# Mutating a nanobody against a DNA glycosylase

A tyrosine sits just after a proline in a loop of the target, a DNA glycosylase from Actinomycetes. This pair offers a binder two rings to rest against, while nearby helices supply charged and hydrophobic side chains. All structures and binding outcomes here come from computer prediction, with no experimental measurement behind them.

Target sequence: MRDRITDPCRLLVVGINPGRLSYAHDAPFAHPGNRFWPAFERAGITPYRVDATGGISEEDAAMLAELGIGFTNFVDRMTPRAADLKREELVAGGERVRVCVEKHKPRAVMVVGIGAYRDAYRKPGATRGLQPELLAGVPVWVVGNPSGLNAHETVDTLAESYREVWEASVGK

Starting nanobody: DVQLQASGGGSVQAGGSLRLSCVASQNISSFLFMGWYRQVPGSQRERVALIGKYHDFYAGSVEGRFTISRDNAKNSIYLQMNNLKPEDSAVYYCRAKKKTSYWGQGTQVTVSS

The two are predicted to dock like this:
């Protein structure tokens, strides 16, 4: 699945890797049970819920680009589950994302999954929220995994996290 | 089948204001979003402003000058256009989105220098 980043980039969303549907449709968070797009709407980032189940339309892609929202993953390789990834792939992905952040200089980075963040940057003690270390000079937030299978999040709890990051990325 | 009726276009001098209205034939709270688009001859239709369930979106070229609003009781949306510029001249279309999109007939806005 390709990166979706245009300059200027205000918020770079970093996923773990594409799932089956995201890979098939070249679209982030494409599974209909994924809470990402509903939470993005509830947070007030997009004016409506983007429908990614069959891919991102040109109109939706243009809106996301105009808002300055970019998408990348730690790992390009599709797996049915993030648990199928090897740790060394996430470590290599962490460096790739660091280079990406250095190039595009987003105002904020939002990593969608604490486990992947811990592995990618070798920070086993990291917790959710704003991270103490910058990534290539850019502040990083770690938020919960938006998978519909994640029992520890709801659309509302994700939206509160996303709103915090978004408000930090669009100004003081 | 949804019908949208746009009105409120007209001619104004630069710096002036206009208010567009769009009335839907059904309850507008059921739409994913509604909004305004505009088109000049020879160009593609461009997004101007959207009003969603929680938040609004504005194209950068109109932000701070245009305000979209909604009146559910009248099944209507509005576009308040302030500090109009000649480049705002276009045919303005309202849109409502459910599974598919419904479009109103356009209303012409002409801004003279």
């Amino acid at each position: 699945m390709r990166d979706r980043i245009t300059d200027p980039c205000r918020l770079l969303v970093v996923g773990i890797n594409p799932g089956r549907l995201s890979y098939a449709h070249d679209a982030p968070f494409a599974h209909p049970g994924n809470r990402f797009w509903p939470a993005f709407e509830r947070a007030g980032i997009t004016p409506y819920r983007v429908d990614a189940t069959g891919g991102i339309s040109e109109e939706d892609a243009a809106m996301l680009a105009e808002l300055g929202i970019g998408f990348t993953n730690f790992v390009d390789r599709m797996t049915p589950r993030a648990a199928d990834l090897k740790r060394e792939e996430l470590v290599a992905g962490g460096e790739r994302v660091r280079v990406c952040v250095e190039k595009h200089k987003p105002r904020a980075v939002m990593v969608v999954g604490i486990g992947a963040y811990r592995d990618a940057y070798r920070k086993p003690g990291a917790t959710r929220g704003l991270q103490p270390e910058l990534l290539a000079g850019v502040p990083v937030w770690v938020v919960g995994n938006p998978s519909g299978l994640n029992a520890h999040e709801t659309v509302d709890t994700l939206a509160e996290s996303y709103r915090e990051v978004w408000e930090a990325s669009v100004g003081k | 089948d949804v019908q949208l009726q746009a009105s409120g276009g007209g001619s104004v001098q630069a710096g002036g204001s206009l208010r567009l209205s769009c009335v839907a034939s059904q309850n507008i709270s059921s739409f994913l979003f509604m909004g305004w688009y505009r088109q000049v001859p020879g160009s593609q239709r461009e997004r101007v402003a959207l009003i969603g369930k929680y938040h609004d979106f504005y194209a950068g070229s109109v932000e701070g000058r245009f305000t979209i609003s909604r009146d559910n009781a009248k099944n209507s949306i509005y576009l308040q256009m302030n500090n109009l510029k000649p480049e705002d001249s276009a045919v303005y279309y309202c849109r409502a989105k459910k599974k598919t999109s419904y479009w109103g007939q356009g209303t012409q806005v002409t801004v003279s220098s």

Numbering is sequential along each chain and follows no antibody scheme. The tyrosine is the target's Y48, in a loop stretch from G44 to R49. Target residues E41, R42, E59, M63, E66 and L67 lie in helices.

In the starting nanobody, L32 and F33 of CDR1 lie against Y48. In CDR2, L50 covers P47 and Y48, Y54 meets E41 and R42, H55 meets G44, and F57 spans P47, M63, E66 and L67. The binder's Y37, R47 and R95 make polar contacts with the target's E59, and its R47 and G60 with E66.

## Variant 1: F to M at position 57

The binder with F to M at position 57 is a stronger predicted hit than the starting design. Methionine keeps the phenylalanine's contacts with the target's P47, M63, E66 and L67, and its flexible chain may fit this largely hydrophobic patch better than a rigid ring. The gain comes even though binder residues Y37 and R47 lose their bonds to the target's E59. This variant becomes the running best.

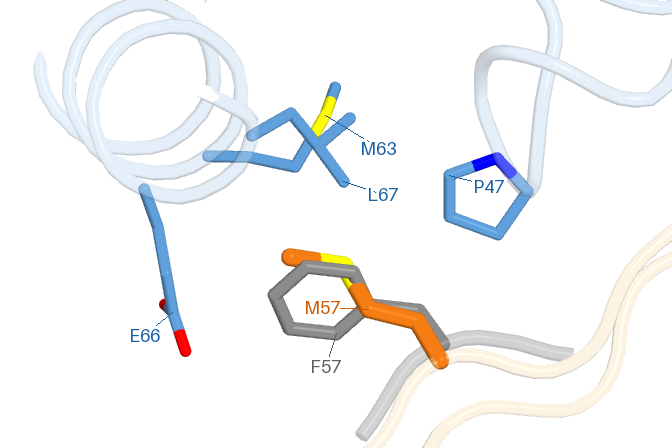
F to M at position 57 beside the target's P47, M63, E66 and L67, with the old side chain gray, the new one orange and target residues blue. Only one of the repeated predictions is pictured each time, with dashes for its possible hydrogen bonds; the description keeps to bonds found in a majority of the models.

## Variant 2: F to W at position 33

Here F to W at position 33 sharply lowers predicted binding. Phenylalanine rests on the target's Y48, whereas tryptophan lies against P47 and L67 and hydrogen bonds to the G44 backbone. The nanobody shifts, pulling its L32 off the target's Y48 and its Y54 off R42. The double ring is probably too large for the original fit, so F33 stays.

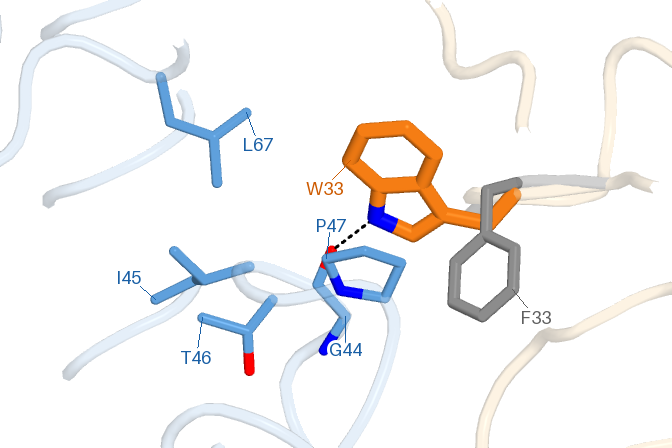
F to W at position 33 near target residues G44, P47 and L67, with the old binder laid onto the new pose.

## Variant 3: L to Q at position 32

Once L to Q at position 32 is made, the modelled interaction is about as strong as in the running best. Leucine's contact with the target's Y48 gives way to a faint brush of glutamine against P47 and R49. That contact apparently contributes little in this design, but with nothing gained, L32 stays.

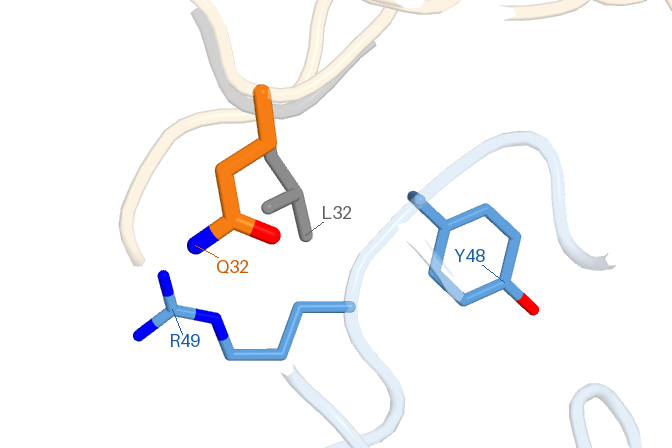
L to Q at position 32, with the target's Y48 and R49.

## Variant 4: F to Y at position 33 and G to Y at position 52

The predicted effect of F to Y at position 33 with G to Y at position 52 is strongly negative. Beforehand, F33 lies against the target's Y48 and G52 just grazes P47. Afterwards the nanobody cannot be placed reliably. The added hydroxyl or the new ring could crowd the target loop, but the pair does not separate these possibilities. Neither is kept.

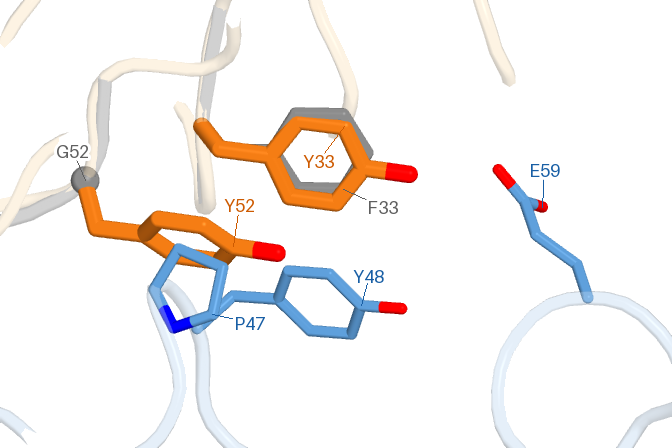
F to Y at position 33 and G to Y at position 52 near the target's P47, Y48 and E59, laid onto the earlier pose.

## Variant 5: L to E at position 32

Grafting L to E at position 32 onto the running best leaves its predicted grip essentially unchanged. Glutamate gives up leucine's packing against the target's Y48 and only skims P47 and Y48. It forms no salt bridge with the neighboring R49, so the charge brings no evident benefit. Leucine is retained.

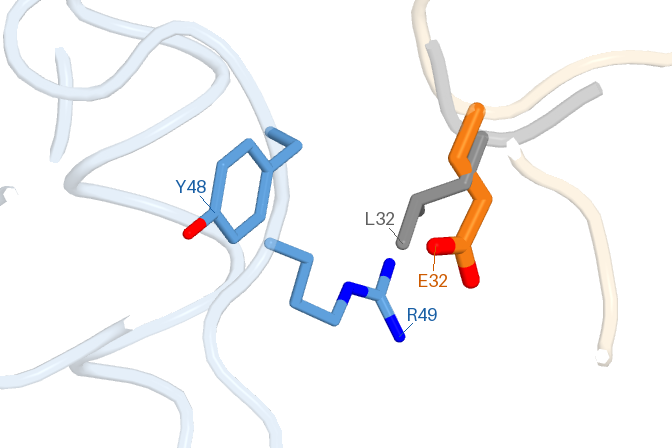
L to E at position 32, with target residues Y48 and R49.

## Variant 6: F to P at position 33

The binder with F to P at position 33 is a weaker predicted hit than the running best. Proline still meets the target's Y48, but the binder's L50 loses P47. New contacts do not compensate: the binder's Y37 bonds to E59, and its K53 reaches E41 and the P47 backbone. Proline's small surface and constrained backbone may suit CDR1 poorly, and it is discarded.

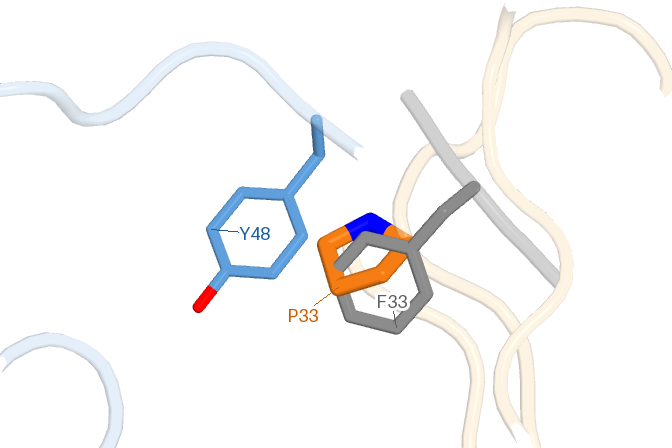
F to P at position 33 beside the target's Y48.

## Variant 7: Y to F at position 58

Here Y to F at position 58 keeps predicted binding steady. Either ring in this CDR2 position makes only marginal contact with the target's E66, so the hydroxyl seems to have little role at the interface. The running best keeps Y58.

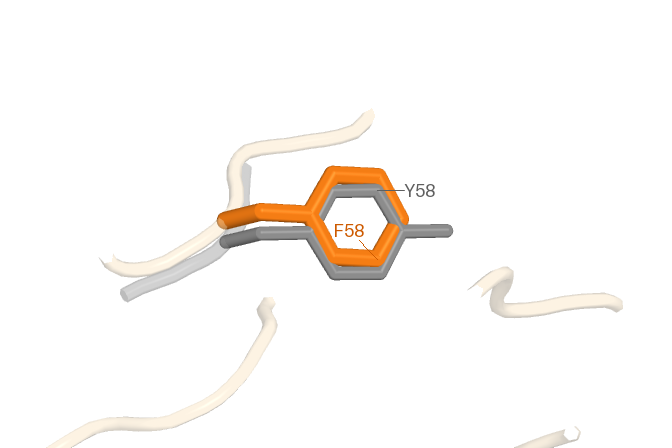
Y to F at position 58, with no target residue close enough to be drawn.

## Variant 8: G to L at position 52 and Y to N at position 54

Once G to L at position 52 and Y to N at position 54 are made, the modelled interaction is undermined. The nanobody adopts a different pose. Position 52 moves from the fringe of the target's P47 to lie against E66, while position 54 abandons E41 and R42 to hydrogen bond with E66. Either mutation could drive this relocation, and both are dropped.

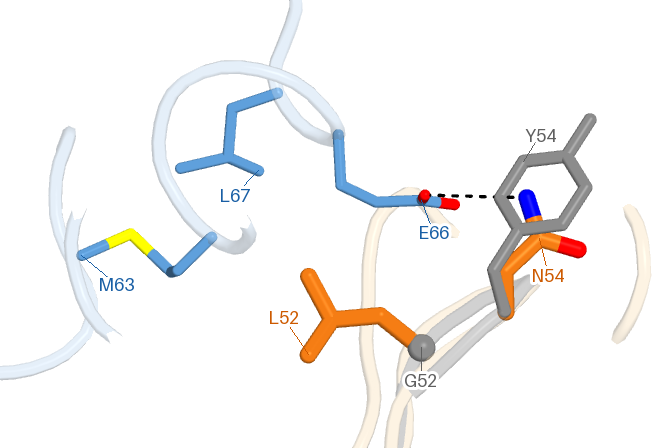
G to L at position 52 and Y to N at position 54 near the target's M63, E66 and L67, with the old binder laid onto the new pose.

## Variant 9: A to Y at position 59

The effect of A to Y at position 59 on predicted binding is negative. The binder's alanine lightly touches the target's E66, and tyrosine finds no consistent partner. The pose shifts, separating the binder's L32 from Y48 and its L50 from both P47 and Y48. The extra bulk seems to act indirectly, by changing how the nanobody sits. A59 stays.

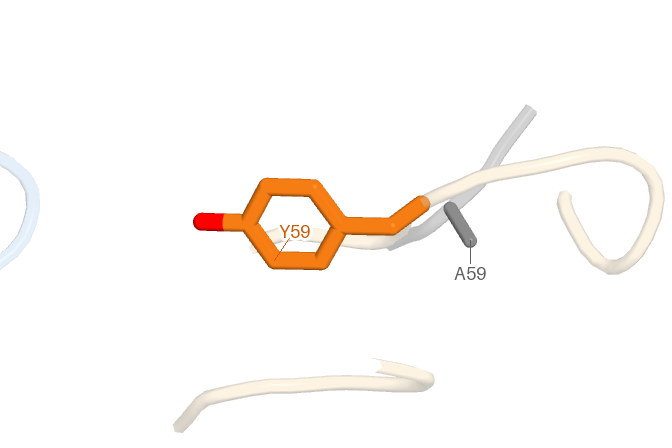
A to Y at position 59, with the old binder laid onto the new pose and no target residue near enough to draw.

## Variant 10: L to P at position 32 and L to A at position 50

Grafting L to P at position 32 and L to A at position 50 onto the running best greatly loosens its predicted grip. Both leucines contact the target's Y48, and L50 also covers P47. Without them, no dependable binding pose emerges. Alanine removes hydrophobic surface and proline may distort CDR1, so the cause remains ambiguous. Both leucines remain.

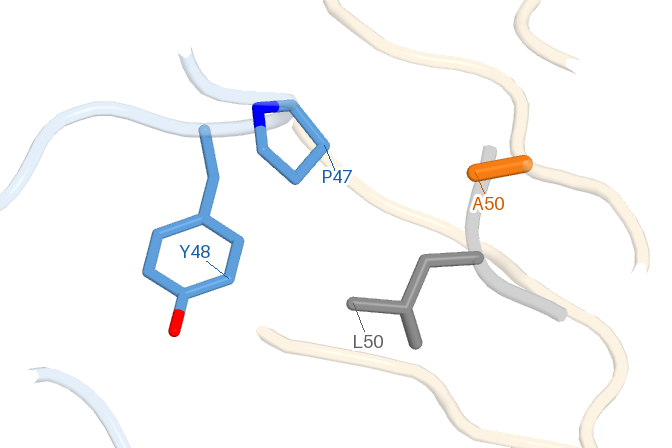
L to A at position 50, with the target's P47 and Y48.

## Variant 11: G to W at position 52

The binder with G to W at position 52 is a far weaker predicted hit than the running best. Glycine lies at the edge of the target's P47, and with tryptophan the nanobody's placement becomes uncertain. This single mutation suggests that glycine's slight contact conceals a tight space, or a backbone shape that large residues cannot support. G52 is kept.

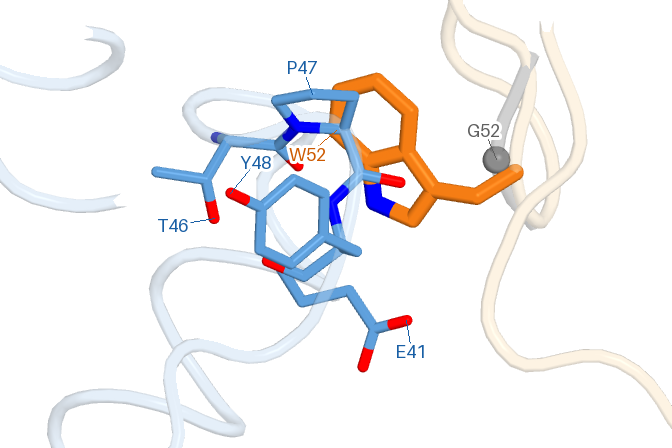
G to W at position 52 near the target's E41, T46, P47 and Y48, laid onto the earlier pose.

## Variant 12: H to F at position 55

Here H to F at position 55 lowers predicted binding severely. Histidine lies against the target's G44 and P47 and hydrogen bonds to the G44 backbone. Phenylalanine has no polar side-chain atom to make that bond, and no well-defined complex results. The target's backbone probably needs a polar partner here, so H55 stays.

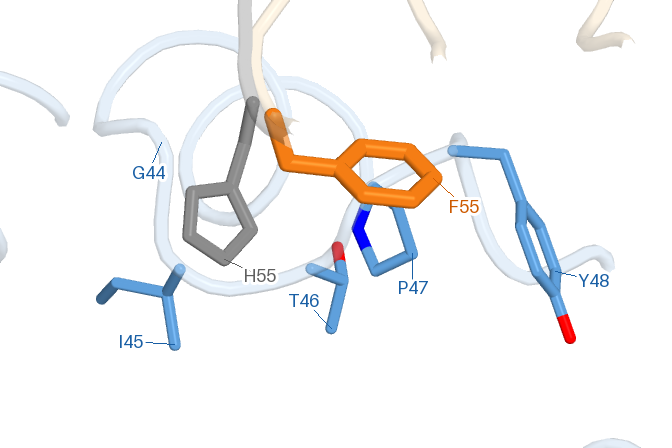
H to F at position 55 beside the target loop from G44 to Y48, laid onto the earlier pose.

## Variant 13: Y to N at position 54

Once Y to N at position 54 is made alone, the predicted interaction is weakened. Tyrosine lies along the target's E41 and R42 and hydrogen bonds to R42. Asparagine bonds to E41, including its backbone, but gives up R42, and the binder's L50 loses P47. Short polar contacts apparently cannot replace the ring's reach and surface. Y54 is retained.

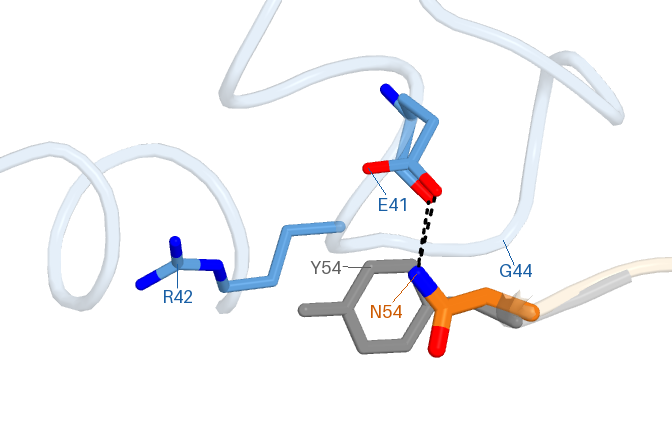
Y to N at position 54, with the target's E41, R42 and G44.

## Variant 14: G to Y at position 52 and M to F at position 57

The computed effect of G to Y at position 52 with M to F at position 57 is strongly negative. G52 borders the target's P47, and M57 spans P47, M63, E66 and L67, but their replacements yield no trustworthy pose. The starting design accommodates F57, which points to Y52 as the likelier cause, although it is not tested alone. Neither is carried forward.

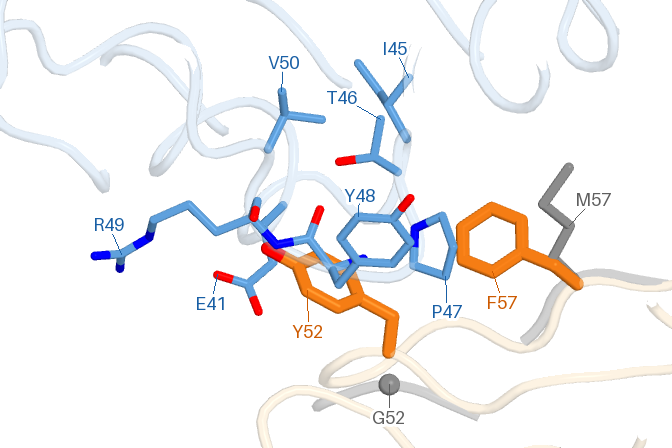
G to Y at position 52 and M to F at position 57 near the target's E41 and I45 to V50, laid onto the earlier pose.

## Variant 15: F to M at position 33

Grafting F to M at position 33 onto the running best improves its predicted grip. Methionine keeps the contact with the target's Y48 while the nanobody shifts. The binder's H55 gains A43 and a hydrogen bond to the R42 backbone, and K97 of CDR3 reaches Y48. In exchange, its L50 leaves Y48 and its M57 leaves M63 and E66. A flexible hydrophobic chain may permit this new seating, which becomes the running best.

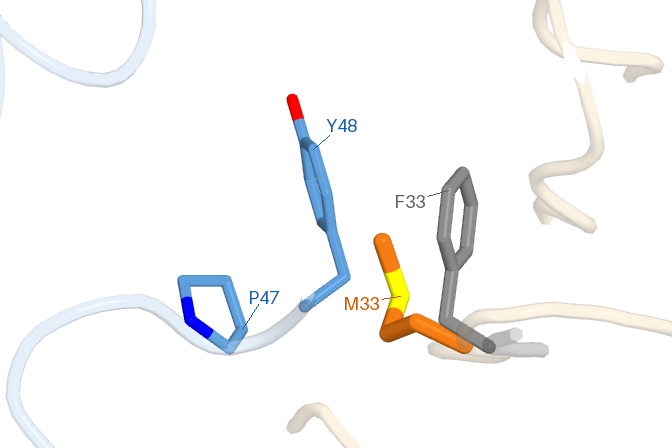
F to M at position 33, with the target's P47 and Y48.

## Variant 16: L to E at position 32, with M33 in place

The binder with L to E at position 32 is now a weaker predicted hit than the running best. Both residues only skim the target's P47, Y48 and R49, with glutamate also nearing E41, but the pose moves. The binder's H55 loses R42 and A43, and its K97 loses a salt bridge to E59. Contacts regained by binder residues Y37, R47 and L50 do not make up for this. A mutation that is neutral in one pose can thus be costly in another, and L32 stays.

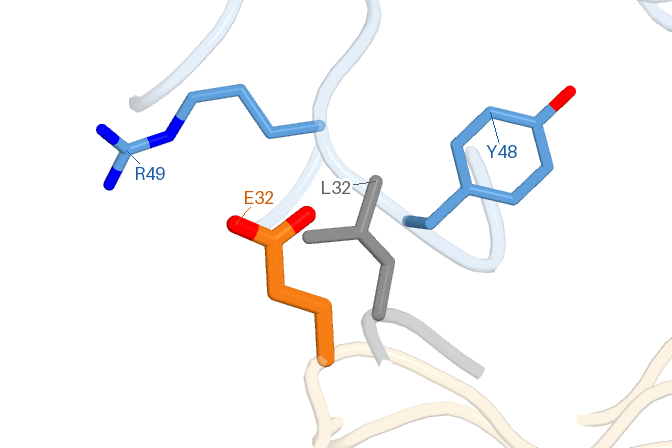
L to E at position 32 in the M33 design, with the target's Y48 and R49.

## Variant 17: M to F at position 33 and H to S at position 55

Here M to F at position 33 with H to S at position 55 raises predicted binding. Position 33 stays against the target's Y48. Serine keeps histidine's packing and hydrogen bond at G44 but releases R42 and A43. As the pose shifts, the binder's L50 regains Y48 and its R47 and M57 regain M63, while K97 loses the target's Y48, E59 and D60.

This new running best differs from variant 1 only by S55, so serine accounts for the advance over that design. Its small hydroxyl side chain may satisfy the target backbone with less crowding.

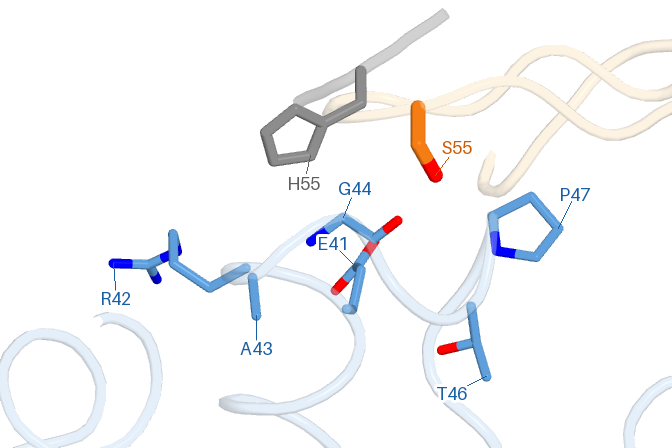
H to S at position 55, with the target's E41 to G44, T46 and P47.

## Variant 18: L to Y at position 50

Once L to Y at position 50 is made, the modelled interaction is badly undermined. Leucine covers the target's P47 and Y48, whereas tyrosine leaves the nanobody without a convincing pose. The longer, rigid side chain probably cannot fit against these rings. L50 is kept.

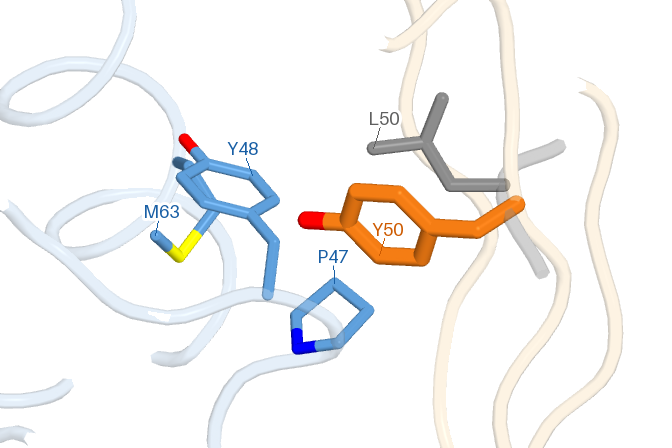
L to Y at position 50, with the target's P47, Y48 and M63.

## The resulting design

Variant 17 is the best overall. It carries F to M at position 57 and H to S at position 55, has a confidently modelled interface, and is predicted to bind far better than the start.

Final nanobody: DVQLQASGGGSVQAGGSLRLSCVASQNISSFLFMGWYRQVPGSQRERVALIGKYSDMYAGSVEGRFTISRDNAKNSIYLQMNNLKPEDSAVYYCRAKKKTSYWGQGTQVTVSS

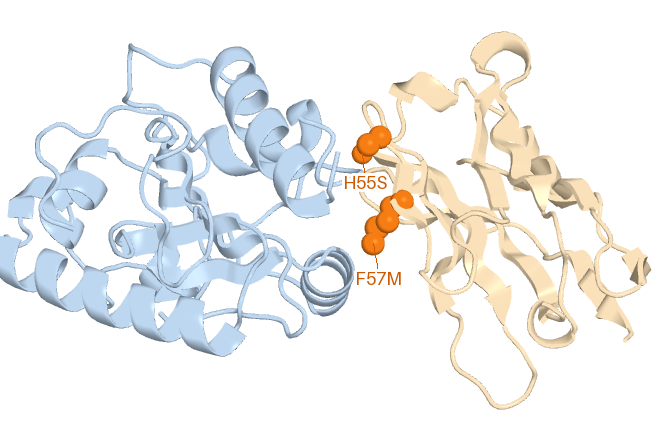
The final complex, with the target pale blue, the binder pale orange and side chains that differ from the start as orange spheres.

## What this target wants from a binder

The predictions favor moderately sized hydrophobic side chains around the target's P47 and Y48: leucine at binder position 50, phenylalanine or methionine at 33, and flexible methionine at 57, reaching toward M63 and L67. They also favor a small hydrogen-bonding residue at 55 for the G44 backbone, and tyrosine at 54 along E41 and R42. The binder's R47 and R95 supply salt bridges to the target's E66 and E59, respectively, although neither arginine is tested by mutation. Position 58 accepts either tyrosine or phenylalanine, and position 32 tolerates polar residues in at least one pose.

The predictions argue against tryptophan or proline at binder position 33, asparagine at 54, phenylalanine at 55, and tyrosine at 50 or 59. Position 52 is best left as glycine, since every variant that enlarges it fares worse.